The target was a type II toxin-antitoxin system RelE/ParE family toxin from Bacillota.

Target sequence: MNVYTYKTAGGKDLIIEFIQSLDKPEKAEGMLILKILKDGSSVELAKLKAERFDGAIWEIKFKNHNRIFFVFENENDIYLLHACKKQKNKTELKDKRLVFQRCKEMLKKR

Starting minibinder sequence: SKEEALKIAEEFKKSDKSDLKTLRSILERLLKAMGKSEEDIKYVMDRIKVPPQVDFLLTALVRQVNQ

Modelled complex:
């Protein structure tokens, strides 16, 4: 699948920057998830902790309370909307707003 | 074969995404049509337990078949 990440108007990749900010084991797992989404085997895909977040939006959880939010789009595309670390076992309202806003932006640009 | 995999992918599109038994049957048949080993099929089928897990995996695999 083609993996696209949310970028600012200035071209800053907010997904990659989040992953790069993580401690080494978490960073490695975050980068591995991106690789698996791109061209992972059936076994590798089955290992992902994916669940539906809301409507078309999916969530993958990884080491130390991190998660990546994304949508499947078209036949071949996946769009990564937001990445964050969960605090106190819930997604904060600010993160939910970003996820929904970016989902709308990416679907409109289609 | 790719032709069989594409037919099974169409069956997934029409399926009830809450019907675990049907989704598991579709997944197993898709993996076989894609030529996955019996070892890989067993690993995958043993790991997925609830409809959202199967839905995610089928959604991803169907896109790989269409590529």
């Amino acid at each position: 699948m083609n993996v696209y990440t949310y970028k600012t108007a200035g071209g800053k990749d907010l997904i990659i920057e989040f992953i790069q900010s993580l401690d080494k084991p978490e960073k490695a797992e975050g980068m591995l998830i991106l690789k698996i989404l791109k061209d992972g085997s059936s076994v590798e895909l089955a290992k992902l902790k994916a669940e539906r977040f809301d409507g078309a939006i999916w969530e993958i959880k990884f080491k130390n309370h991190n998660r990546i939010f994304f949508v499947f789009e078209n036949e071949n595309d996946i769009y990564l909307l937001h990445a964050c670390k969960k605090q106190k076992n819930k997604t904060e309202l600010k993160d939910k707003r970003l996820v929904f806003q970016r989902c709308k932006e990416m679907l409109k640009k289609r | 074969s790719k032709e069989e995999a594409l037919k099974i992918a169409e069956e997934f599109k029409k399926s009830d995404k809450s019907d675990l038994k049907t989704l598991r049957s579709i997944l197993e048949r898709l993996l076989k049509a894609m030529g996955k080993s019996e070892e890989d099929i067993k690993y995958v089928m043993d790991r997925i337990k609830v409809p959202p897990q199967v839905d995610f995996l089928l959604t991803a695999l169907v896109r790989q078949v269409n590529q």

All structures and effects on binding described here were computed rather than measured.

The first design changed the binder from V to F at position 44 and R to K at position 47, and was strongly disfavored by the calculation. In helix 3, F44 kept the valine's contacts with target S42, V43 and A46, but the lysine lost the arginine's hydrogen bond to the target A46 backbone and its packing on target K47. Nearby contacts also disappeared, perhaps because the ring was too bulky. The starting sequence remained the incumbent.

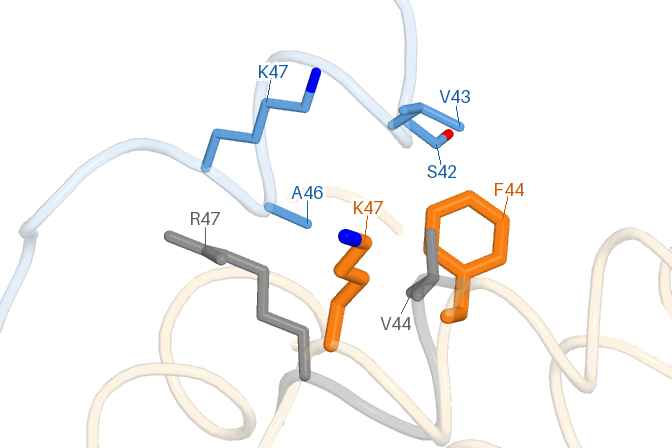
V to F at position 44 and R to K at position 47 beside target S42, V43, A46 and K47, with old side chains gray, new ones orange and target residues blue. Each close-up shows one of several predicted models, with close polar atoms joined by dashes; some don't hold up in repeat predictions, and the text doesn't count them.

With Y to F at position 43 and N to L at position 66, predicted affinity fell. Binder F43 lay against target V43 and K47 as the tyrosine had, and position 66 only grazed the target before and after. The contacts did not explain the decline.

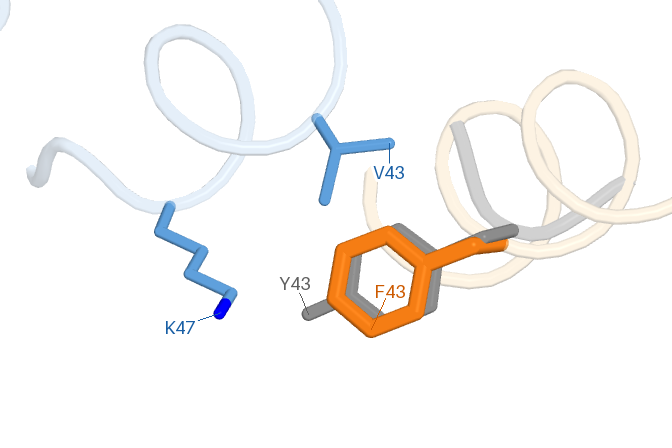
Y to F at position 43, with target V43 and K47.

Changing L to F at position 57 and Q to I at position 64 made binding much less likely, by the model. In helix 4, L57 had rested on target L45 and A46, while Q64 had hydrogen-bonded to the target G40 backbone, which an isoleucine side chain cannot do. The variant could not be placed reliably, and either added bulk or the missing bond may have been responsible.

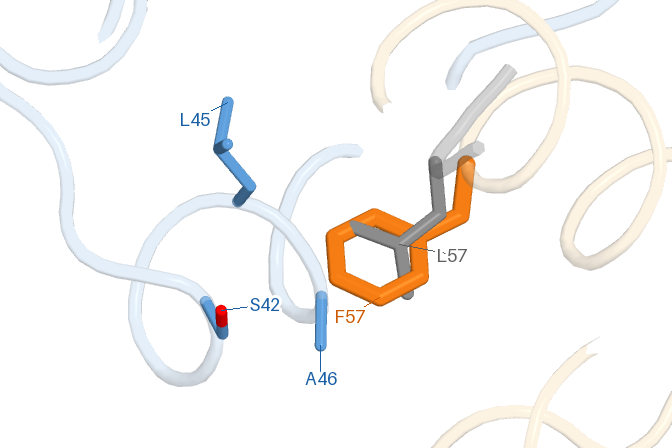
L to F at position 57, with target S42, L45 and A46.

K to T at position 36 with Y to G at position 43 was computed to be highly unfavorable. No dependable binding arrangement emerged. Binder K36, in a loop, had only brushed target S42, whereas Y43 had covered target V43 and K47. Glycine removes that surface and tends to destabilize helices, making it the likelier cause.

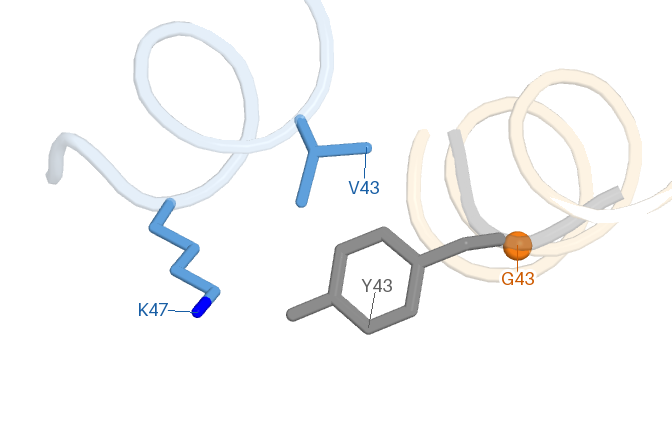
Y to G at position 43, overlaid on the incumbent's pose, with target V43 and K47.

The next design combined K to R at position 7, I to V at position 8, A to V at position 60 and V to A at position 62, and predicted affinity rose. Only position 60 touched the target steadily: alanine had met target L45, and valine reached F72 as well. Fuller packing against these hydrophobic residues was a plausible explanation, although that change was not tested alone. All four changes passed into the new incumbent.

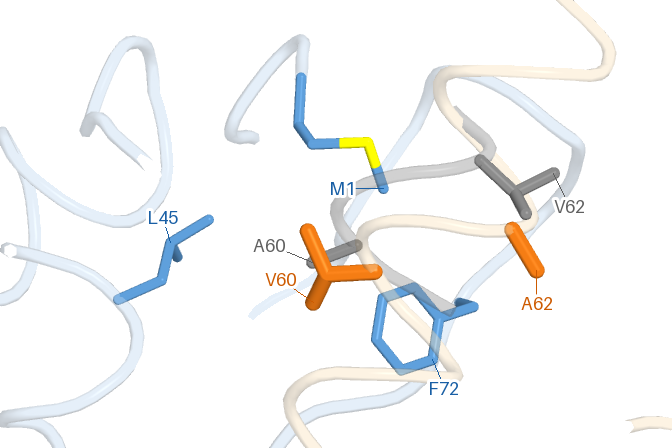
A to V at position 60 and V to A at position 62, with target M1, L45 and F72.

R to K at position 47 with N to R at position 66 was favored by the calculation and became the incumbent. The lysine gave up the backbone hydrogen bond but still lay against target A46 and K47. Binder R66 packed against target E75, and binder R63 gained a salt bridge to it, suggesting that positive charge suited this edge of the site. Since lysine was tolerated here, F44 became the likelier liability in the first design.

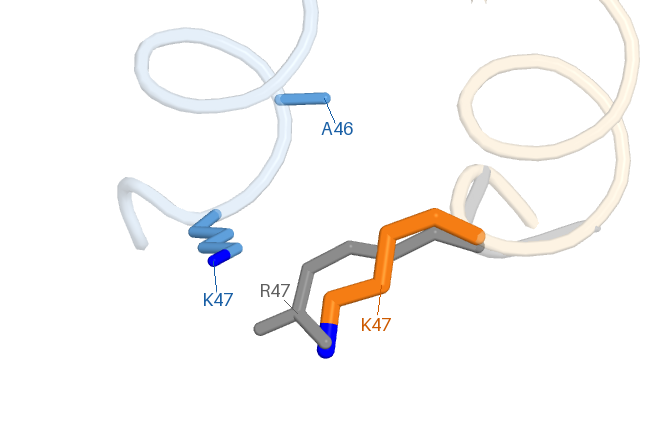
R to K at binder position 47, with target A46 and K47.

D to E at position 40, D to K at position 55, F to Y at position 56 and R to I at position 63 together lowered predicted affinity. Binder E40 still met target V43, but K55 lost the salt bridge to target R52. Binder Y56 hydrogen-bonded to the target L45 backbone while losing L48 and F70, and binder I63 retained packing without the polar bonds to target N74 and E75. Both the charge reversal and a hydroxyl in a hydrophobic pocket may have contributed.

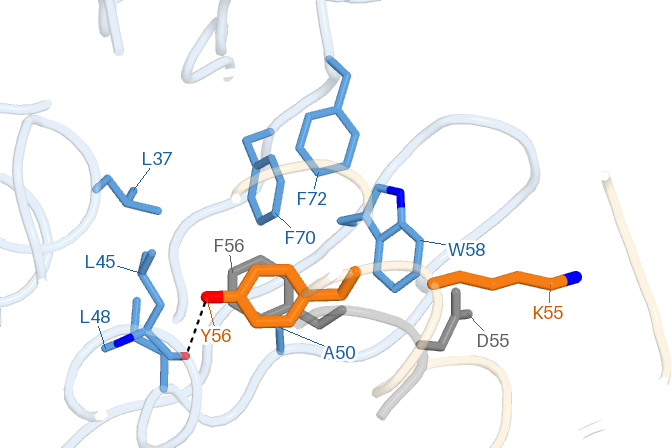
F to Y at position 56 and D to K at position 55, with target residues including L45, L48, W58 and F70.

A design carrying K to A at position 47, D to V at position 55, F to W at position 56 and R to Y at position 63 was much less likely to bind, by the model. Binder W56 added contacts with target L37, F72 and the L45 backbone. However, binder A47 no longer engaged the target, and the salt bridges to target R52 and E75 were gone. The larger ring evidently did not compensate, and may itself have fitted poorly.

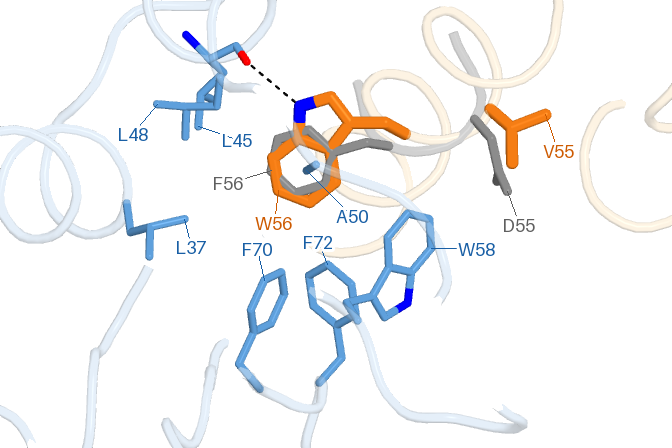
F to W at position 56 and D to V at position 55, with target residues including L37, L45, W58 and F72.

V to S at position 50 and V to A at position 54 were computed to be favorable, and both were carried forward. Neither position, one in a loop and the other in helix 4, had a lasting target contact before or after. Any benefit was presumably indirect, perhaps through the way the loop led into the helix.

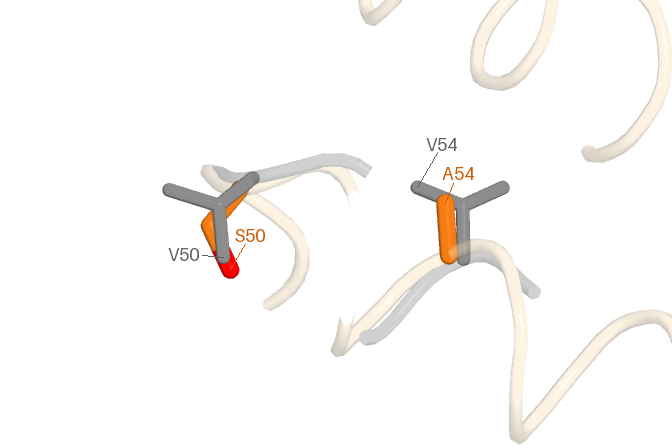
V to S at position 50 and V to A at position 54, with no target residue near enough to draw.

With L to K at position 6, F to Y at position 12, E to D at position 39 and R to Q at position 66, predicted affinity fell sharply. The first three positions had little or no target contact. Binder Q66 only skimmed target E75, and binder R63 lost its salt bridge there, consistent with a supporting role for R66. A new charge at position 6 might also have disturbed the binder's fold.

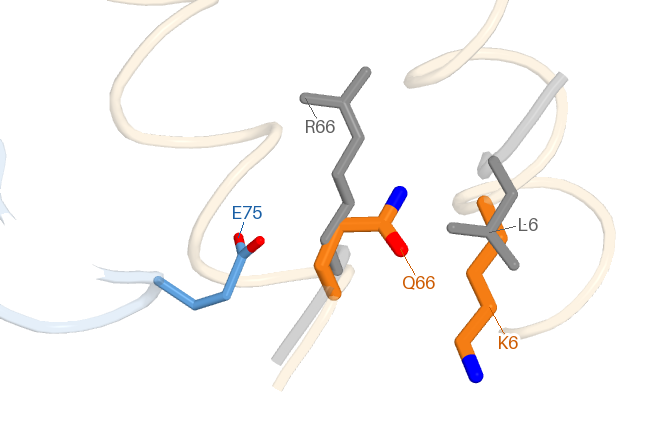
R to Q at position 66 and L to K at position 6, with target E75.

K to M at position 36, F to V at position 56, R to V at position 63 and R to I at position 66 were heavily disfavored by the calculation. The binder's placement became uncertain. Valine probably could not span the pocket that F56 had occupied among target L48, A50, W58 and F70, and both arginines facing target E75 had been removed as well.

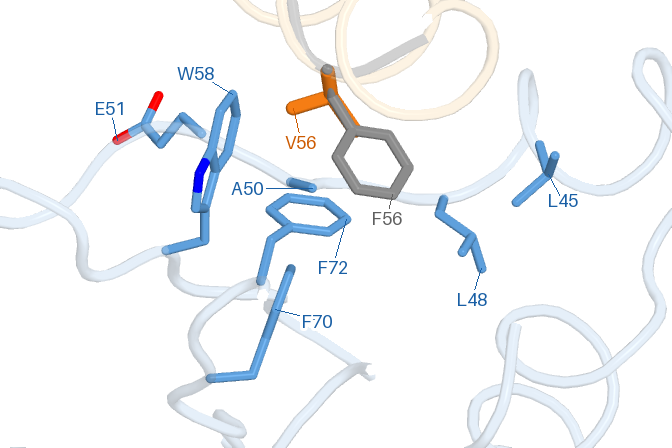
F to V at position 56, overlaid on the incumbent's pose, with target residues including L48, A50, W58 and F70.

Pairing K to R at position 47 with P to G at position 52 produced a large drop in predicted affinity. The arginine touched target K47 but not A46, and the glycine lost the proline's contact with target E51. Because earlier incumbents had accommodated this arginine, the likelier cause was replacing a rigid proline with a flexible residue early in helix 4.

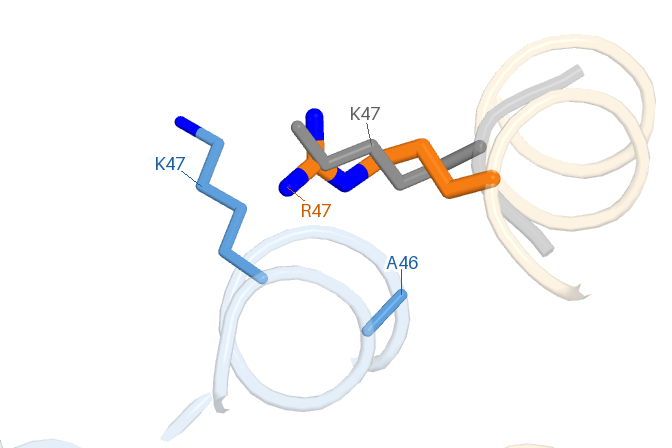
K to R at binder position 47, with target A46 and K47.

V to M at position 44 and D to W at position 55 left the design far less likely to bind, by the model. No trustworthy complex was obtained. Binder V44 had sat against target S42, V43 and A46, where methionine may have been too long, and tryptophan could not replace the aspartate's charge pairing with target R52.

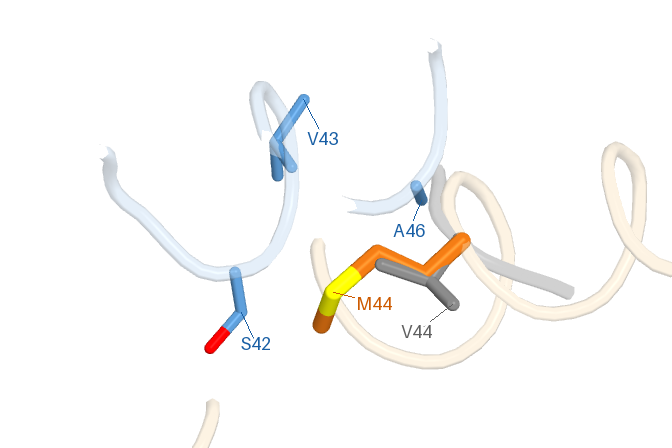
V to M at position 44, with target S42, V43 and A46.

K to F at position 47 with L to V at position 61 was computed to be very unfavorable. The ring preserved contact with target A46 and K47, while V61 lost a marginal contact with target S42. Binder D40 parted from target V43, and binder V44 and I48 from target A46, suggesting that helix 3 sat less snugly.

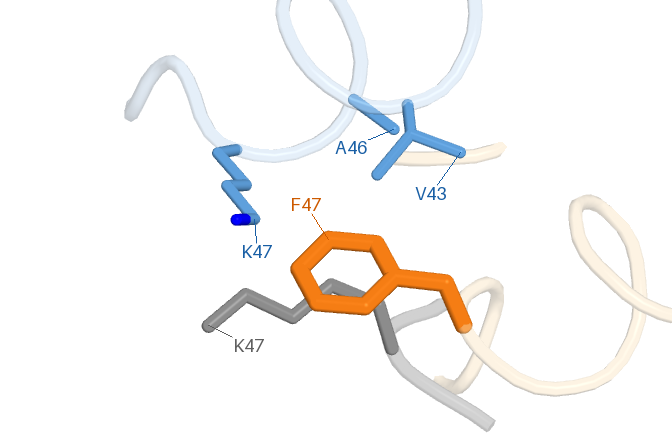
K to F at binder position 47, with target V43, A46 and K47.

After K to D at position 47 and R to L at position 63, predicted affinity was essentially unchanged, and the incumbent was retained. Binder D47 lay against target K47, whose opposite charge may have suited it. Binder L63 kept packing on target F72 and E75 without the arginine's hydrogen bond or salt bridge. Those bonds therefore seemed dispensable, unless the aspartate offset their loss.

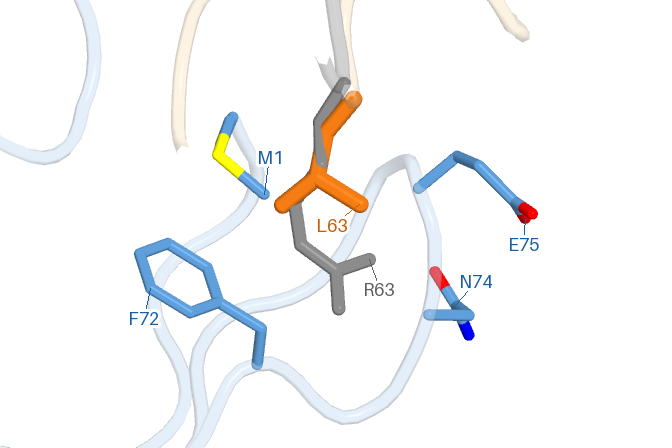
R to L at position 63, with target M1, F72, N74 and E75.

F to Y at position 56 with R to T at position 63 was strongly disfavored by the calculation. Binder Y56 again exchanged contact with target L48 and F70 for a hydrogen bond to the L45 backbone. Binder T63 packed against the target but formed no polar bonds. As the preceding design had tolerated losing those bonds, suspicion fell on the tyrosine, though threonine is also a poor helix former.

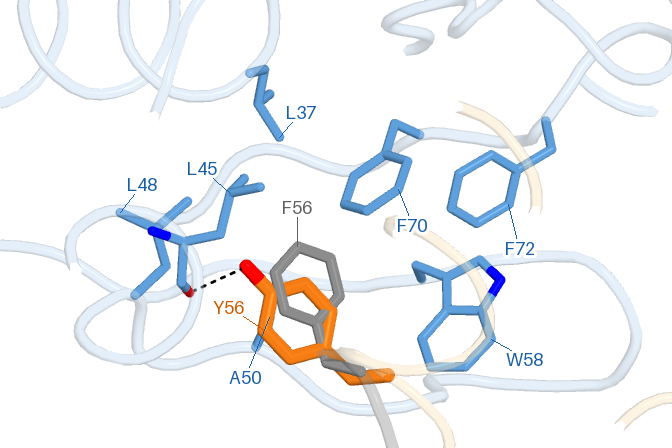
F to Y at position 56, with target residues including L45, L48, W58 and F70.

Combining K to R at position 36, Y to F at position 43, V to A at position 44 and F to Y at position 56 lowered predicted affinity substantially. Binder R36 gained a hydrogen bond to target S42 and binder F43 kept its contacts, but A44 scarcely reached target A46. Binder Y56 once more bonded to the target L45 backbone and lost F70. The new hydrogen bonds apparently did not repay the lost packing.

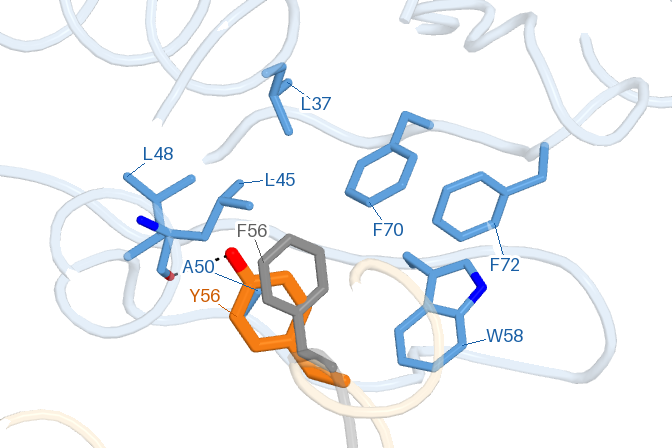
F to Y at position 56, with target residues including L45, A50, W58 and F70.

V to Q at position 44 and K to W at position 47 made binding much less likely, by the model. Binder Q44 retained only target S42, losing V43 and A46. Although W47 kept the lysine's contacts, binder I48 and L57 also lost target A46. A longer polar residue beside a bulky ring probably fitted poorly around this small alanine.

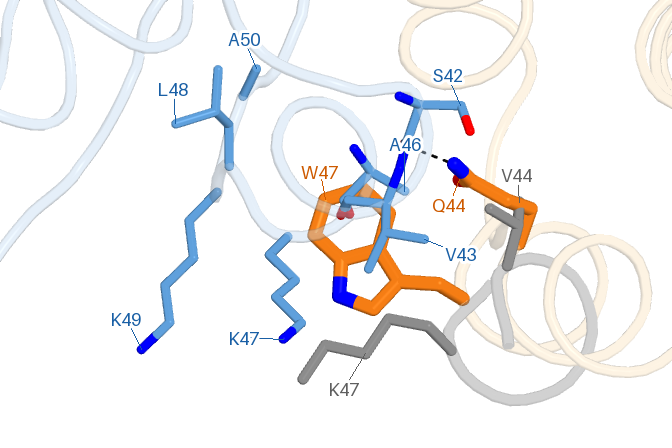
V to Q at position 44 and K to W at position 47, with target residues including S42, V43, A46 and K47.

The best design overall was the incumbent carrying R7, V8, K47, S50, A54, V60, A62 and R66. Its predicted affinity was far above that of the start, and its interface was modelled with confidence.

Final sequence: SKEEALRVAEEFKKSDKSDLKTLRSILERLLKAMGKSEEDIKYVMDKIKSPPQADFLLTVLARQVRQ

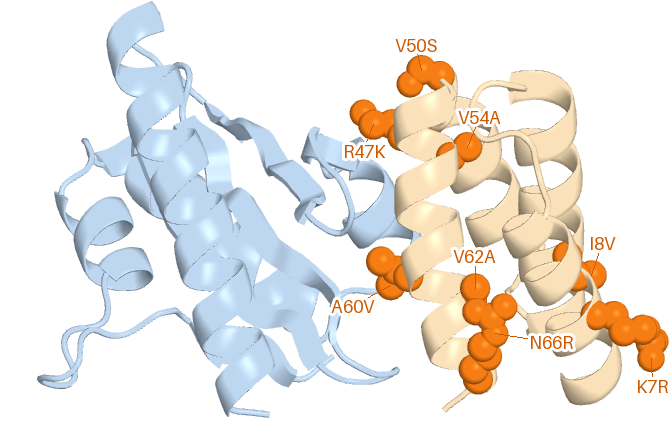
The whole final complex, with the target pale blue, the binder pale orange and side chains that differ from the start as orange spheres.

Against this target, the predictions favored a hydrophobic center on binder helix 4: phenylalanine at position 56 among target L48, A50, W58 and F70, supported by binder L57, T59 and V60 over target L45, A46, W58 and F72. Complementary charges flanked it, with aspartate at position 55 facing target R52 and arginines at positions 63 and 66 facing target E75, although leucine at 63 was tolerated alongside aspartate at 47. On helix 3, the preferred residues were tyrosine at 43, a compact valine at 44 and lysine at 47, covering target S42, V43, A46 and K47. Around the start of helix 4, the predictions favored proline at 52 and small residues at 50 and 54.

Designs were disfavored when they replaced binder Y43, V44, D55 or F56, placed aromatic rings at 47 or 57, or introduced glycine at 43 or 52. Because every design contained several changes, these preferences remained inferences from combinations.